A tryptophan on a long helix is the landmark of this site on a bacterial ribbon-helix-helix CopG domain-containing protein. An 84-residue minibinder meets the site with two helices and a trailing loop. All structures and binding changes reported here are computed predictions, not experimental observations.

Target sequence: MSEIVSLELPGESLRSAQEVASRTHRRVEDVLVEWIDKAAAEVPVESLSDESILSLCDMQMTDADQETLSRLLSRNRENRLSELERRQLGDLMTVYRRGLVRKAQAWKEAVARGLKASLS

Starting binder, the first parent: IIIAIIIIIILIILRALEAIERRVRRRGASRRSRRRLLDFYFRIYRFADNALNFLARYYRREHGSSGRSSRRRRPFFPSADRIA

Co-folded model of the target and the binder:
Amino acid sequence: MSEIVSLELPGESLRSAQEVASRTHRRVEDVLVEWIDKAAAEVPVESLSDESILSLCDMQMTDADQETLSRLLSRNRENRLSELERRQLGDLMTVYRRGLVRKAQAWKEAVARGLKASLS
Amino acid sequence: IIIAIIIIIILIILRALEAIERRVRRRGASRRSRRRLLDFYFRIYRFADNALNFLARYYRREHGSSGRSSRRRRPFFPSADRIA
Repeated sequence: MSEIVSLELPGESLRSAQEVASRTHRRVEDVLVEWIDKAAAEVPVESLSDESILSLCDMQMTDADQETLSRLLSRNRENRLSELERRQLGDLMTVYRRGLVRKAQAWKEAVARGLKASLS
Repeated sequence: IIIAIIIIIILIILRALEAIERRVRRRGASRRSRRRLLDFYFRIYRFADNALNFLARYYRREHGSSGRSSRRRRPFFPSADRIA
């Protein structure tokens, strides 16, 4: 369900978006939507709703990604990774670490808001 | 208090590992050393994840034991399949 929102952008932000749009042969609006989507995935946990916070507390890596990560780590121990597999392993480890930080931050916020606090 | 402390310790450990990883990369550690570090990082990450999941099960037992715990539509880590 799409909705329209009107925004005033700082000149520096608009210029940066225009440069990317020109380079990638896209409309400035498309670049901005992409940037907002990426930023929304990085929204500070402290600004999310209680429901979103509780959902993030149960976040996990998919079974498929977990299996892929385990397989690549096994190959890494045997020194049998291709260059593409090495990059894939690094990317998956970064995803895991960043997700865990966000999951732990969600737990911290949930406790602070009293959503999980009854034990102390 | 105890749960908050556990969560803070997990955050400190994860942040420390990130800093250590950057330092190792700057020093140009050998391929063998980097290989061993990745396995160690995974073990730590899995431990942290298991600790958080344990807390989730503990909370369900203490506060949702009366049949409300069956709604487990858990989100997945972002961009798990489109990382690169």

## Mutant 1

Predicted affinity for Glu18Asp/Pro75Leu/Phe77Tyr/Ala84Ser stays about the same. Asp18 keeps the salt bridge to target Arg97 but stops packing against it. Loop positions 75 and 77 retain their backbone hydrogen bonds with target Gln60, which may explain their tolerance, although Tyr77 loses target Leu100. The parent is retained.

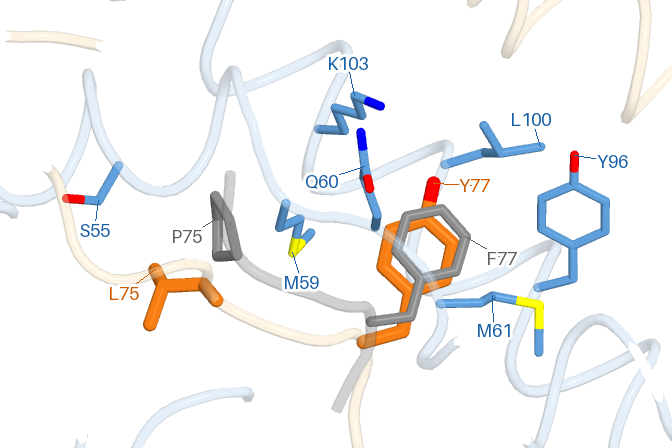
Phe77Tyr and Pro75Leu near target Met59, Gln60 and Tyr96, with old side chains gray, new ones orange and target residues blue. Here and below, any dashes link polar atoms that lie close in one sampled model; a bond that most other predictions lack is treated as absent in the text.

## Mutant 2

The Leu55Met/Arg68Ala swaps are predicted to be roughly neutral. Methionine, also nonpolar, takes over leucine's helix 2 contact with target Trp107, and loop position 68 has no stable partner in either form. Neither swap is kept.

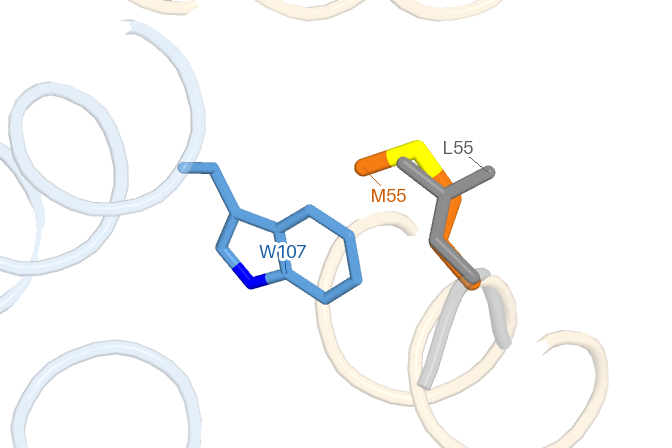
Leu55Met beside target Trp107.

## Mutant 3

For Tyr59His/His63Asn, the prediction is little change in binding. Near the end of helix 2, His59 still touches target Lys116 but gives up the hydrogen bond to it and the packing against target Trp107 and Leu119. Asn63 loses a hydrogen bond to target Ser118. These contacts appear dispensable here, and the parent stands.

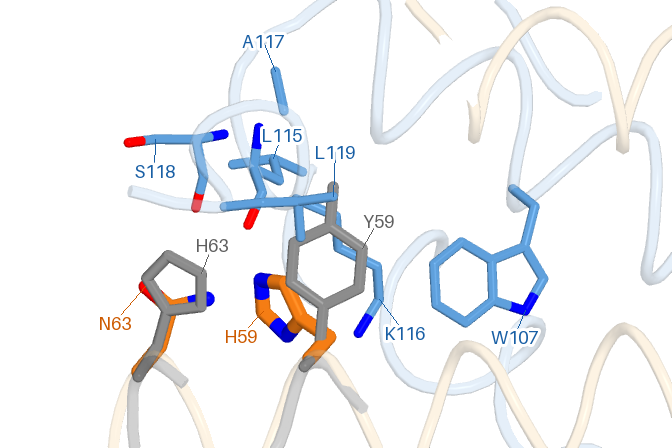
Tyr59His and His63Asn near target Trp107, Lys116, Ser118 and Leu119.

## Mutant 4

The net result of Phe42His/Leu52Glu is far poorer predicted binding. In the parent's helix 2, Phe42 lies against target Leu69, Leu73, Met93 and Tyr96, and Leu52 against target Lys103, Ala104 and Trp107. Burying polar groups there is probably costly, but the mutant cannot be placed reliably and neither swap is isolated. Both are dropped.

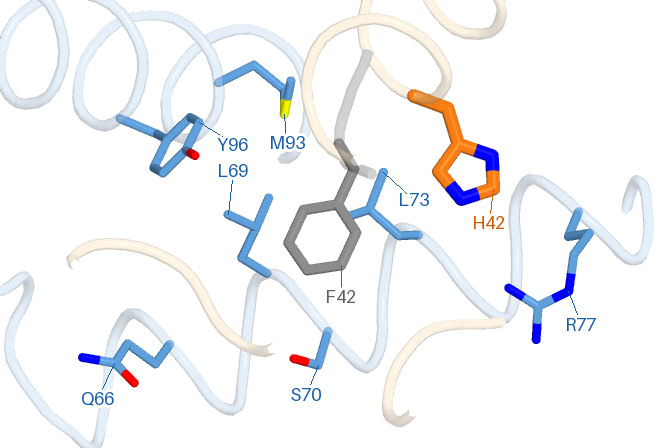
Phe42His with target Leu69, Leu73, Met93 and Tyr96.

## Mutant 5

Judged against the parent, Glu18His/Tyr41Gln has a firmer predicted hold. His18 in helix 1 rests against target Arg97 without the former salt bridge, while position 41 in helix 2 only grazes target Met93 before and after. The contacts do not explain the gain. This mutant becomes the parent.

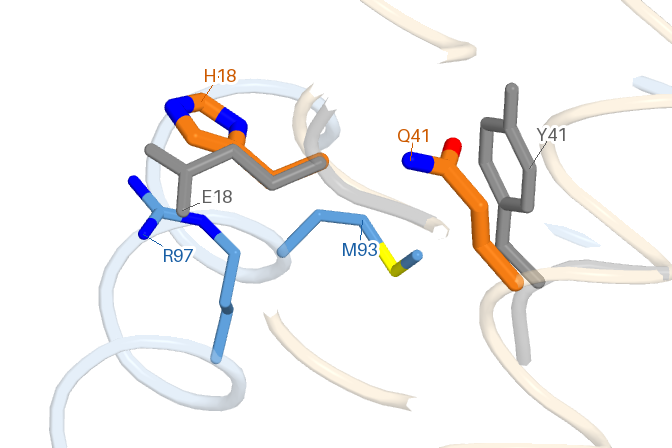
Glu18His and Tyr41Gln near target Met93 and Arg97.

## Mutant 6

Predicted affinity for Leu11Lys/Gln41Glu/Phe42Ala/Asp49Glu goes up. Ala42 keeps only target Leu73 and Met93, and Lys11 in helix 1 gives up target Val101, Ala104 and Gln105. Glu49 preserves the hydrogen bond to target Tyr96, while Glu41 stays peripheral. The binder shifts, bringing its Ile10 onto target Ala104. Less bulk may let the helices settle differently, but no single swap can be credited. All four pass into the new parent.

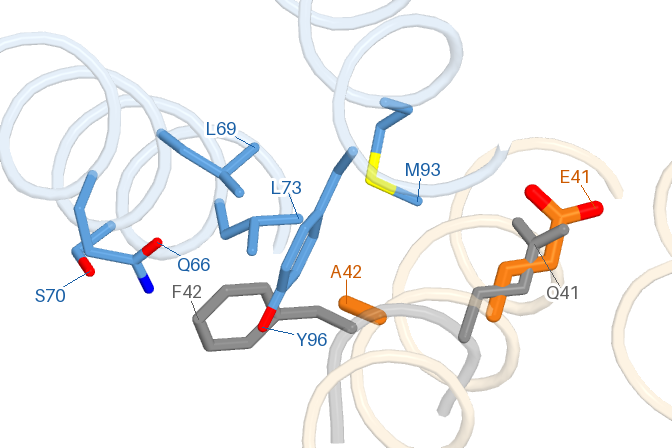
Phe42Ala and Gln41Glu near target Leu69, Leu73, Met93 and Tyr96.

## Mutant 7

The Arg46Leu/Glu49Ile swaps sharply reduce predicted affinity. In the parent's helix 2, Arg46 only skims the target, whereas Glu49 hydrogen-bonds to target Tyr96, which an isoleucine side chain cannot do. That loss is a plausible cause, though no dependable structure emerges to support it. The parent is retained.

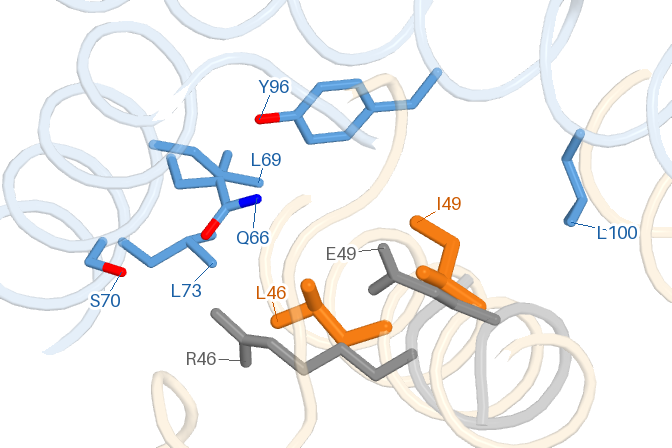
Glu49Ile and Arg46Leu with target Gln66, Ser70, Tyr96 and Leu100.

## Mutant 8

For Glu21Leu/Ala56Val/Ser69Val, the prediction is weaker binding. Leu21 forfeits the salt bridges from helix 1 to target Arg97 and Arg98. Val56 still meets target Trp107, and loop position 69 remains without a steady partner. The lost charge pairing seems the likeliest cause, and the mutant is discarded.

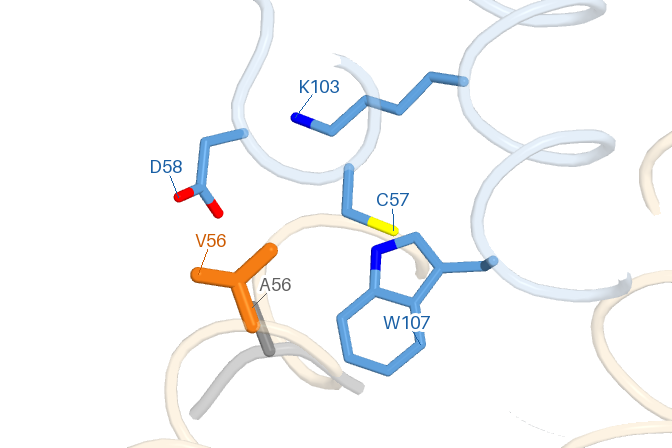
Ala56Val near target Asp58, Lys103 and Trp107.

## Mutant 9

Overall, Ile2Leu/Ala56His/Glu62Gln leaves predicted binding essentially unaffected. His56 keeps target Trp107 and adds a hydrogen bond to target Asp58, suggesting room for a larger residue. Leu2 loosens its contact with target Leu119, which Gln62 merely brushes. The parent stands.

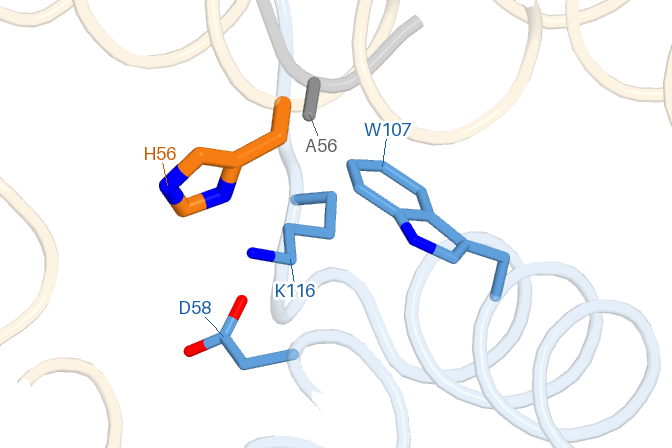
Ala56His near target Asp58, Trp107 and Lys116.

## Mutant 10

Relative to the parent, the modelled hold of Arg74Val/Ala84Ile is neither clearly firmer nor looser. Where Arg74 made only glancing contact, Val74 sits against target Ser55 and Met59 and pairs its backbone with target Gln60. The binder shifts and its Pro75 loses target Met59, so gains and losses may cancel. Position 84 stays unengaged, and neither swap is kept.

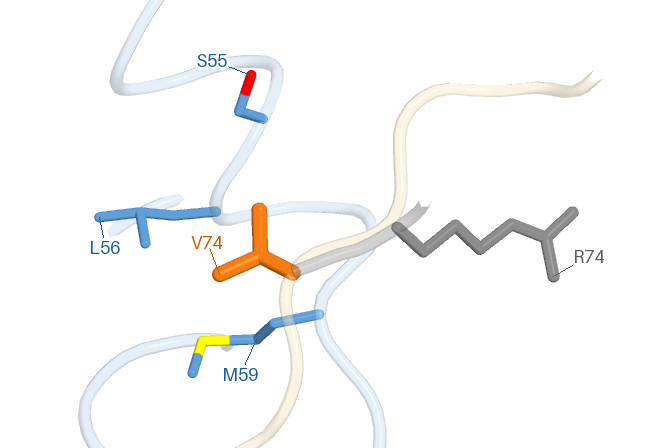
Arg74Val near target Ser55, Leu56 and Met59, with the old binder overlaid on the new pose.

## Mutant 11

Predicted affinity for Leu14Phe/Arg46Tyr goes down. Phe14 in helix 1 keeps target Val101 but trades target Ala104 and Gln105 for Leu100, while Tyr46 remains marginal. The binder moves, separating its Ile10 from target Ala104 and its Leu52 from target Trp107. Aromatic bulk may disturb the fit. The parent is retained.

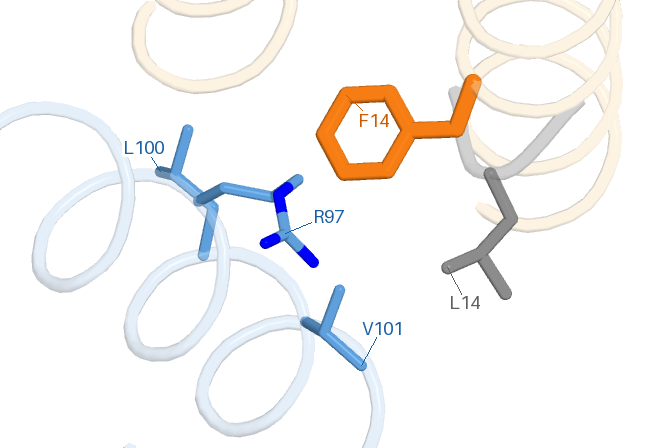
Leu14Phe near target Arg97, Leu100 and Val101, with the old binder overlaid on the new pose.

## Mutant 12

The Ile2Leu/Glu41Lys/Glu49Ser swaps greatly reduce predicted affinity. In a shifted complex, Ser49 still hydrogen-bonds to target Tyr96 but no longer reaches target Leu100, hinting that length or charge also matters. Lys41 lies against target Met93, putting positive charge beside an arginine-bearing helix, another possible penalty. Leu2 keeps target Leu119. The mutant is discarded.

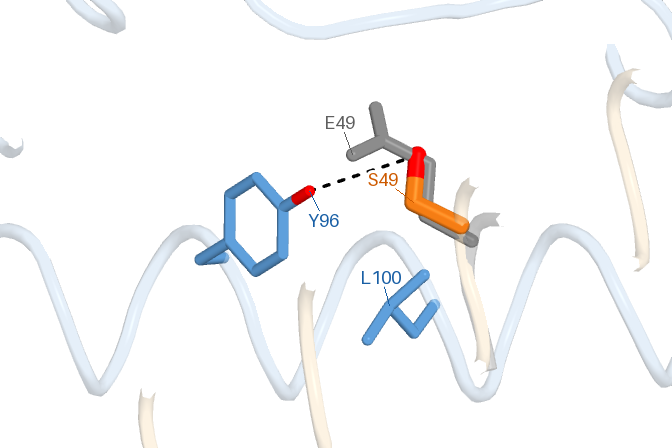
Glu49Ser beside target Tyr96 and Leu100.

## Mutant 13

For Asp39Thr/Tyr59Arg/Phe76Leu/Ala80Lys, the prediction is much weaker binding. Thr39 largely withdraws from target Arg77, and Arg59 keeps target Trp107 but loses target Lys116 and Ala117. In the loop, Leu76 gives up packing against target Gln60 and Thr62, and Lys80 grazes target Arg77. The binder shifts, and these scattered losses may add up. The parent stands.

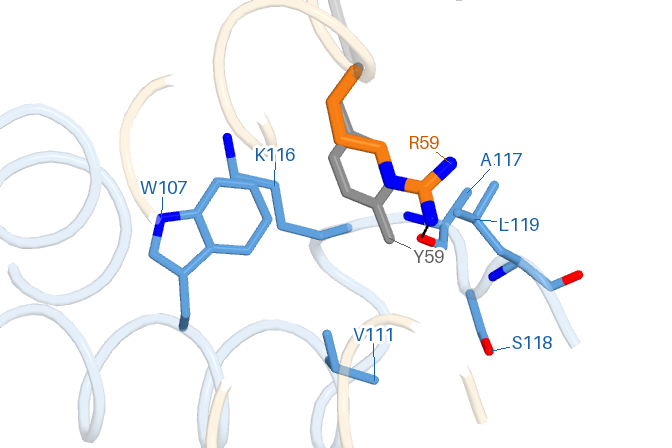
Tyr59Arg near target Trp107, Lys116 and Ala117.

## Mutant 14

The net result of Ile1Ser/Asp39Arg/Glu62Arg is improved predicted binding. In helix 2, Arg62 gains contact with target Leu119, and Arg39 lies against target Arg77 as aspartate did, despite the like charge. Position 1 remains free. Elsewhere, binder Arg72 forms a salt bridge with target Asp58. The new contacts may outweigh the approach of binder Arg25 to target Arg98. This mutant becomes the parent.

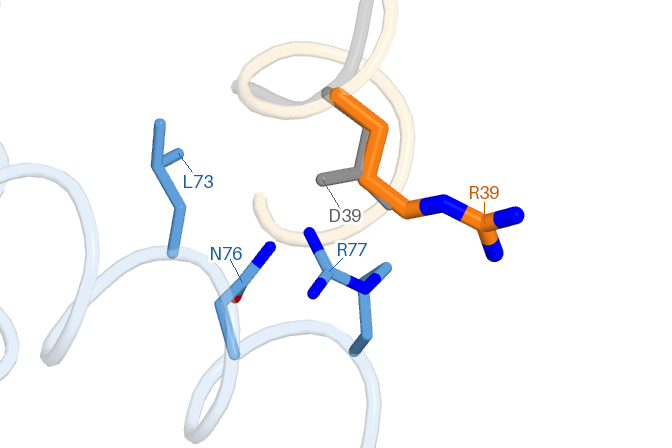
Asp39Arg near target Leu73, Asn76 and Arg77.

## Mutant 15

Judged against the parent, Ala42Met/His63Asn has a looser predicted hold. Met42 adds target Tyr96 to its contacts, but Asn63 leaves target Ser118 and Leu119, and binder Arg72 loses its salt bridge. His63Asn was tolerated in mutant 3, which points tentatively to bulk at position 42, although the parent differs. Neither swap is kept.

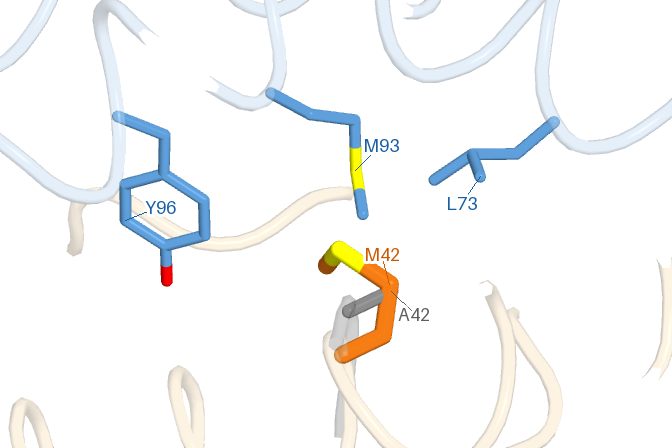
Ala42Met beside target Leu73, Met93 and Tyr96.

## Mutant 16

Predicted affinity for Ile3Val/Glu41Gln/Arg68Ala goes down. Val3 now rests on target Leu119 and Gln41 on target Met93, both replacing faint contacts, while position 68 stays unengaged. The binder shifts, and its Ile10 loses target Ala104 and Trp107. That movement or the lost negative charge at position 41 may be responsible. The parent is retained.

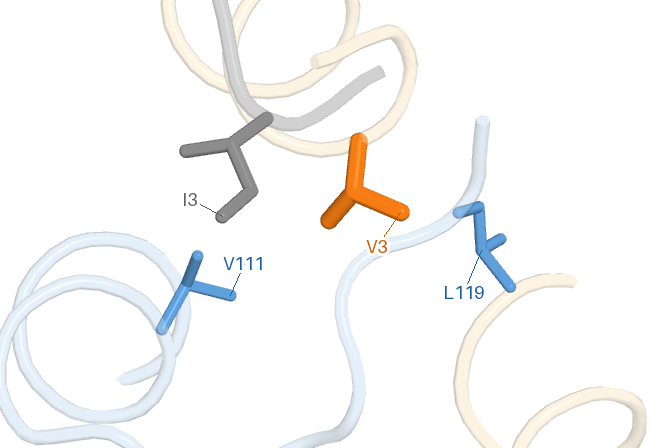
Ile3Val near target Val111 and Leu119, with the old binder overlaid on the new pose.

## The best design and what the predictions favor

Mutant 14 is the best design, with far better predicted binding than the start and a confidently modelled interface. It carries Ile1Ser/Leu11Lys/Glu18His/Asp39Arg/Tyr41Glu/Phe42Ala/Asp49Glu/Glu62Arg.

Final sequence: SIIAIIIIIIKIILRALHAIERRVRRRGASRRSRRRLLRFEARIYRFAENALNFLARYYRRRHGSSGRSSRRRRPFFPSADRIA

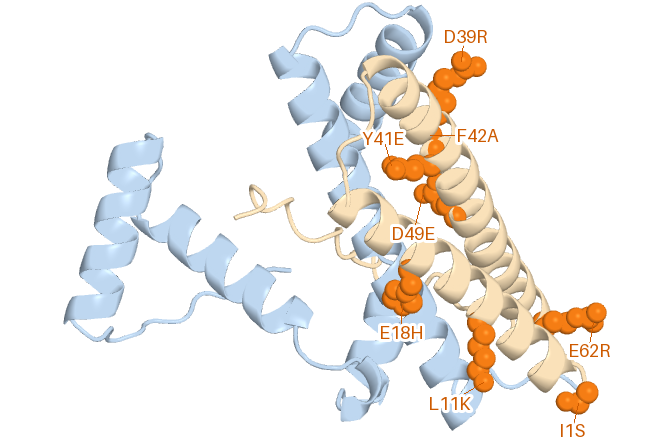
The final complex, with the target pale blue, the binder pale orange and side chains that differ from the start as orange spheres.

Because every mutant combines swaps, the preferences at single positions are inferences. The predictions favor a largely nonpolar binder face, formed by Ile10, Leu14, Leu17, Leu38, Tyr45 and Leu52, along the target helix from Met93 to Trp107. They also favor a small residue at binder position 42 and glutamates at three positions: 21, to pair with target Arg97 and Arg98; 49, to reach target Tyr96 and Leu100; and 41, at the rim. Arginines at binder positions 39 and 62 accompany a gain, while the loop holds target Gln60 through its backbone and accepts several side chains.

The swaps to avoid are those that accompany predicted losses: polar residues at binder positions 42 and 52 together, aromatic rings at 14 and 46 together, and removal of the acid at 21, 41 or 49.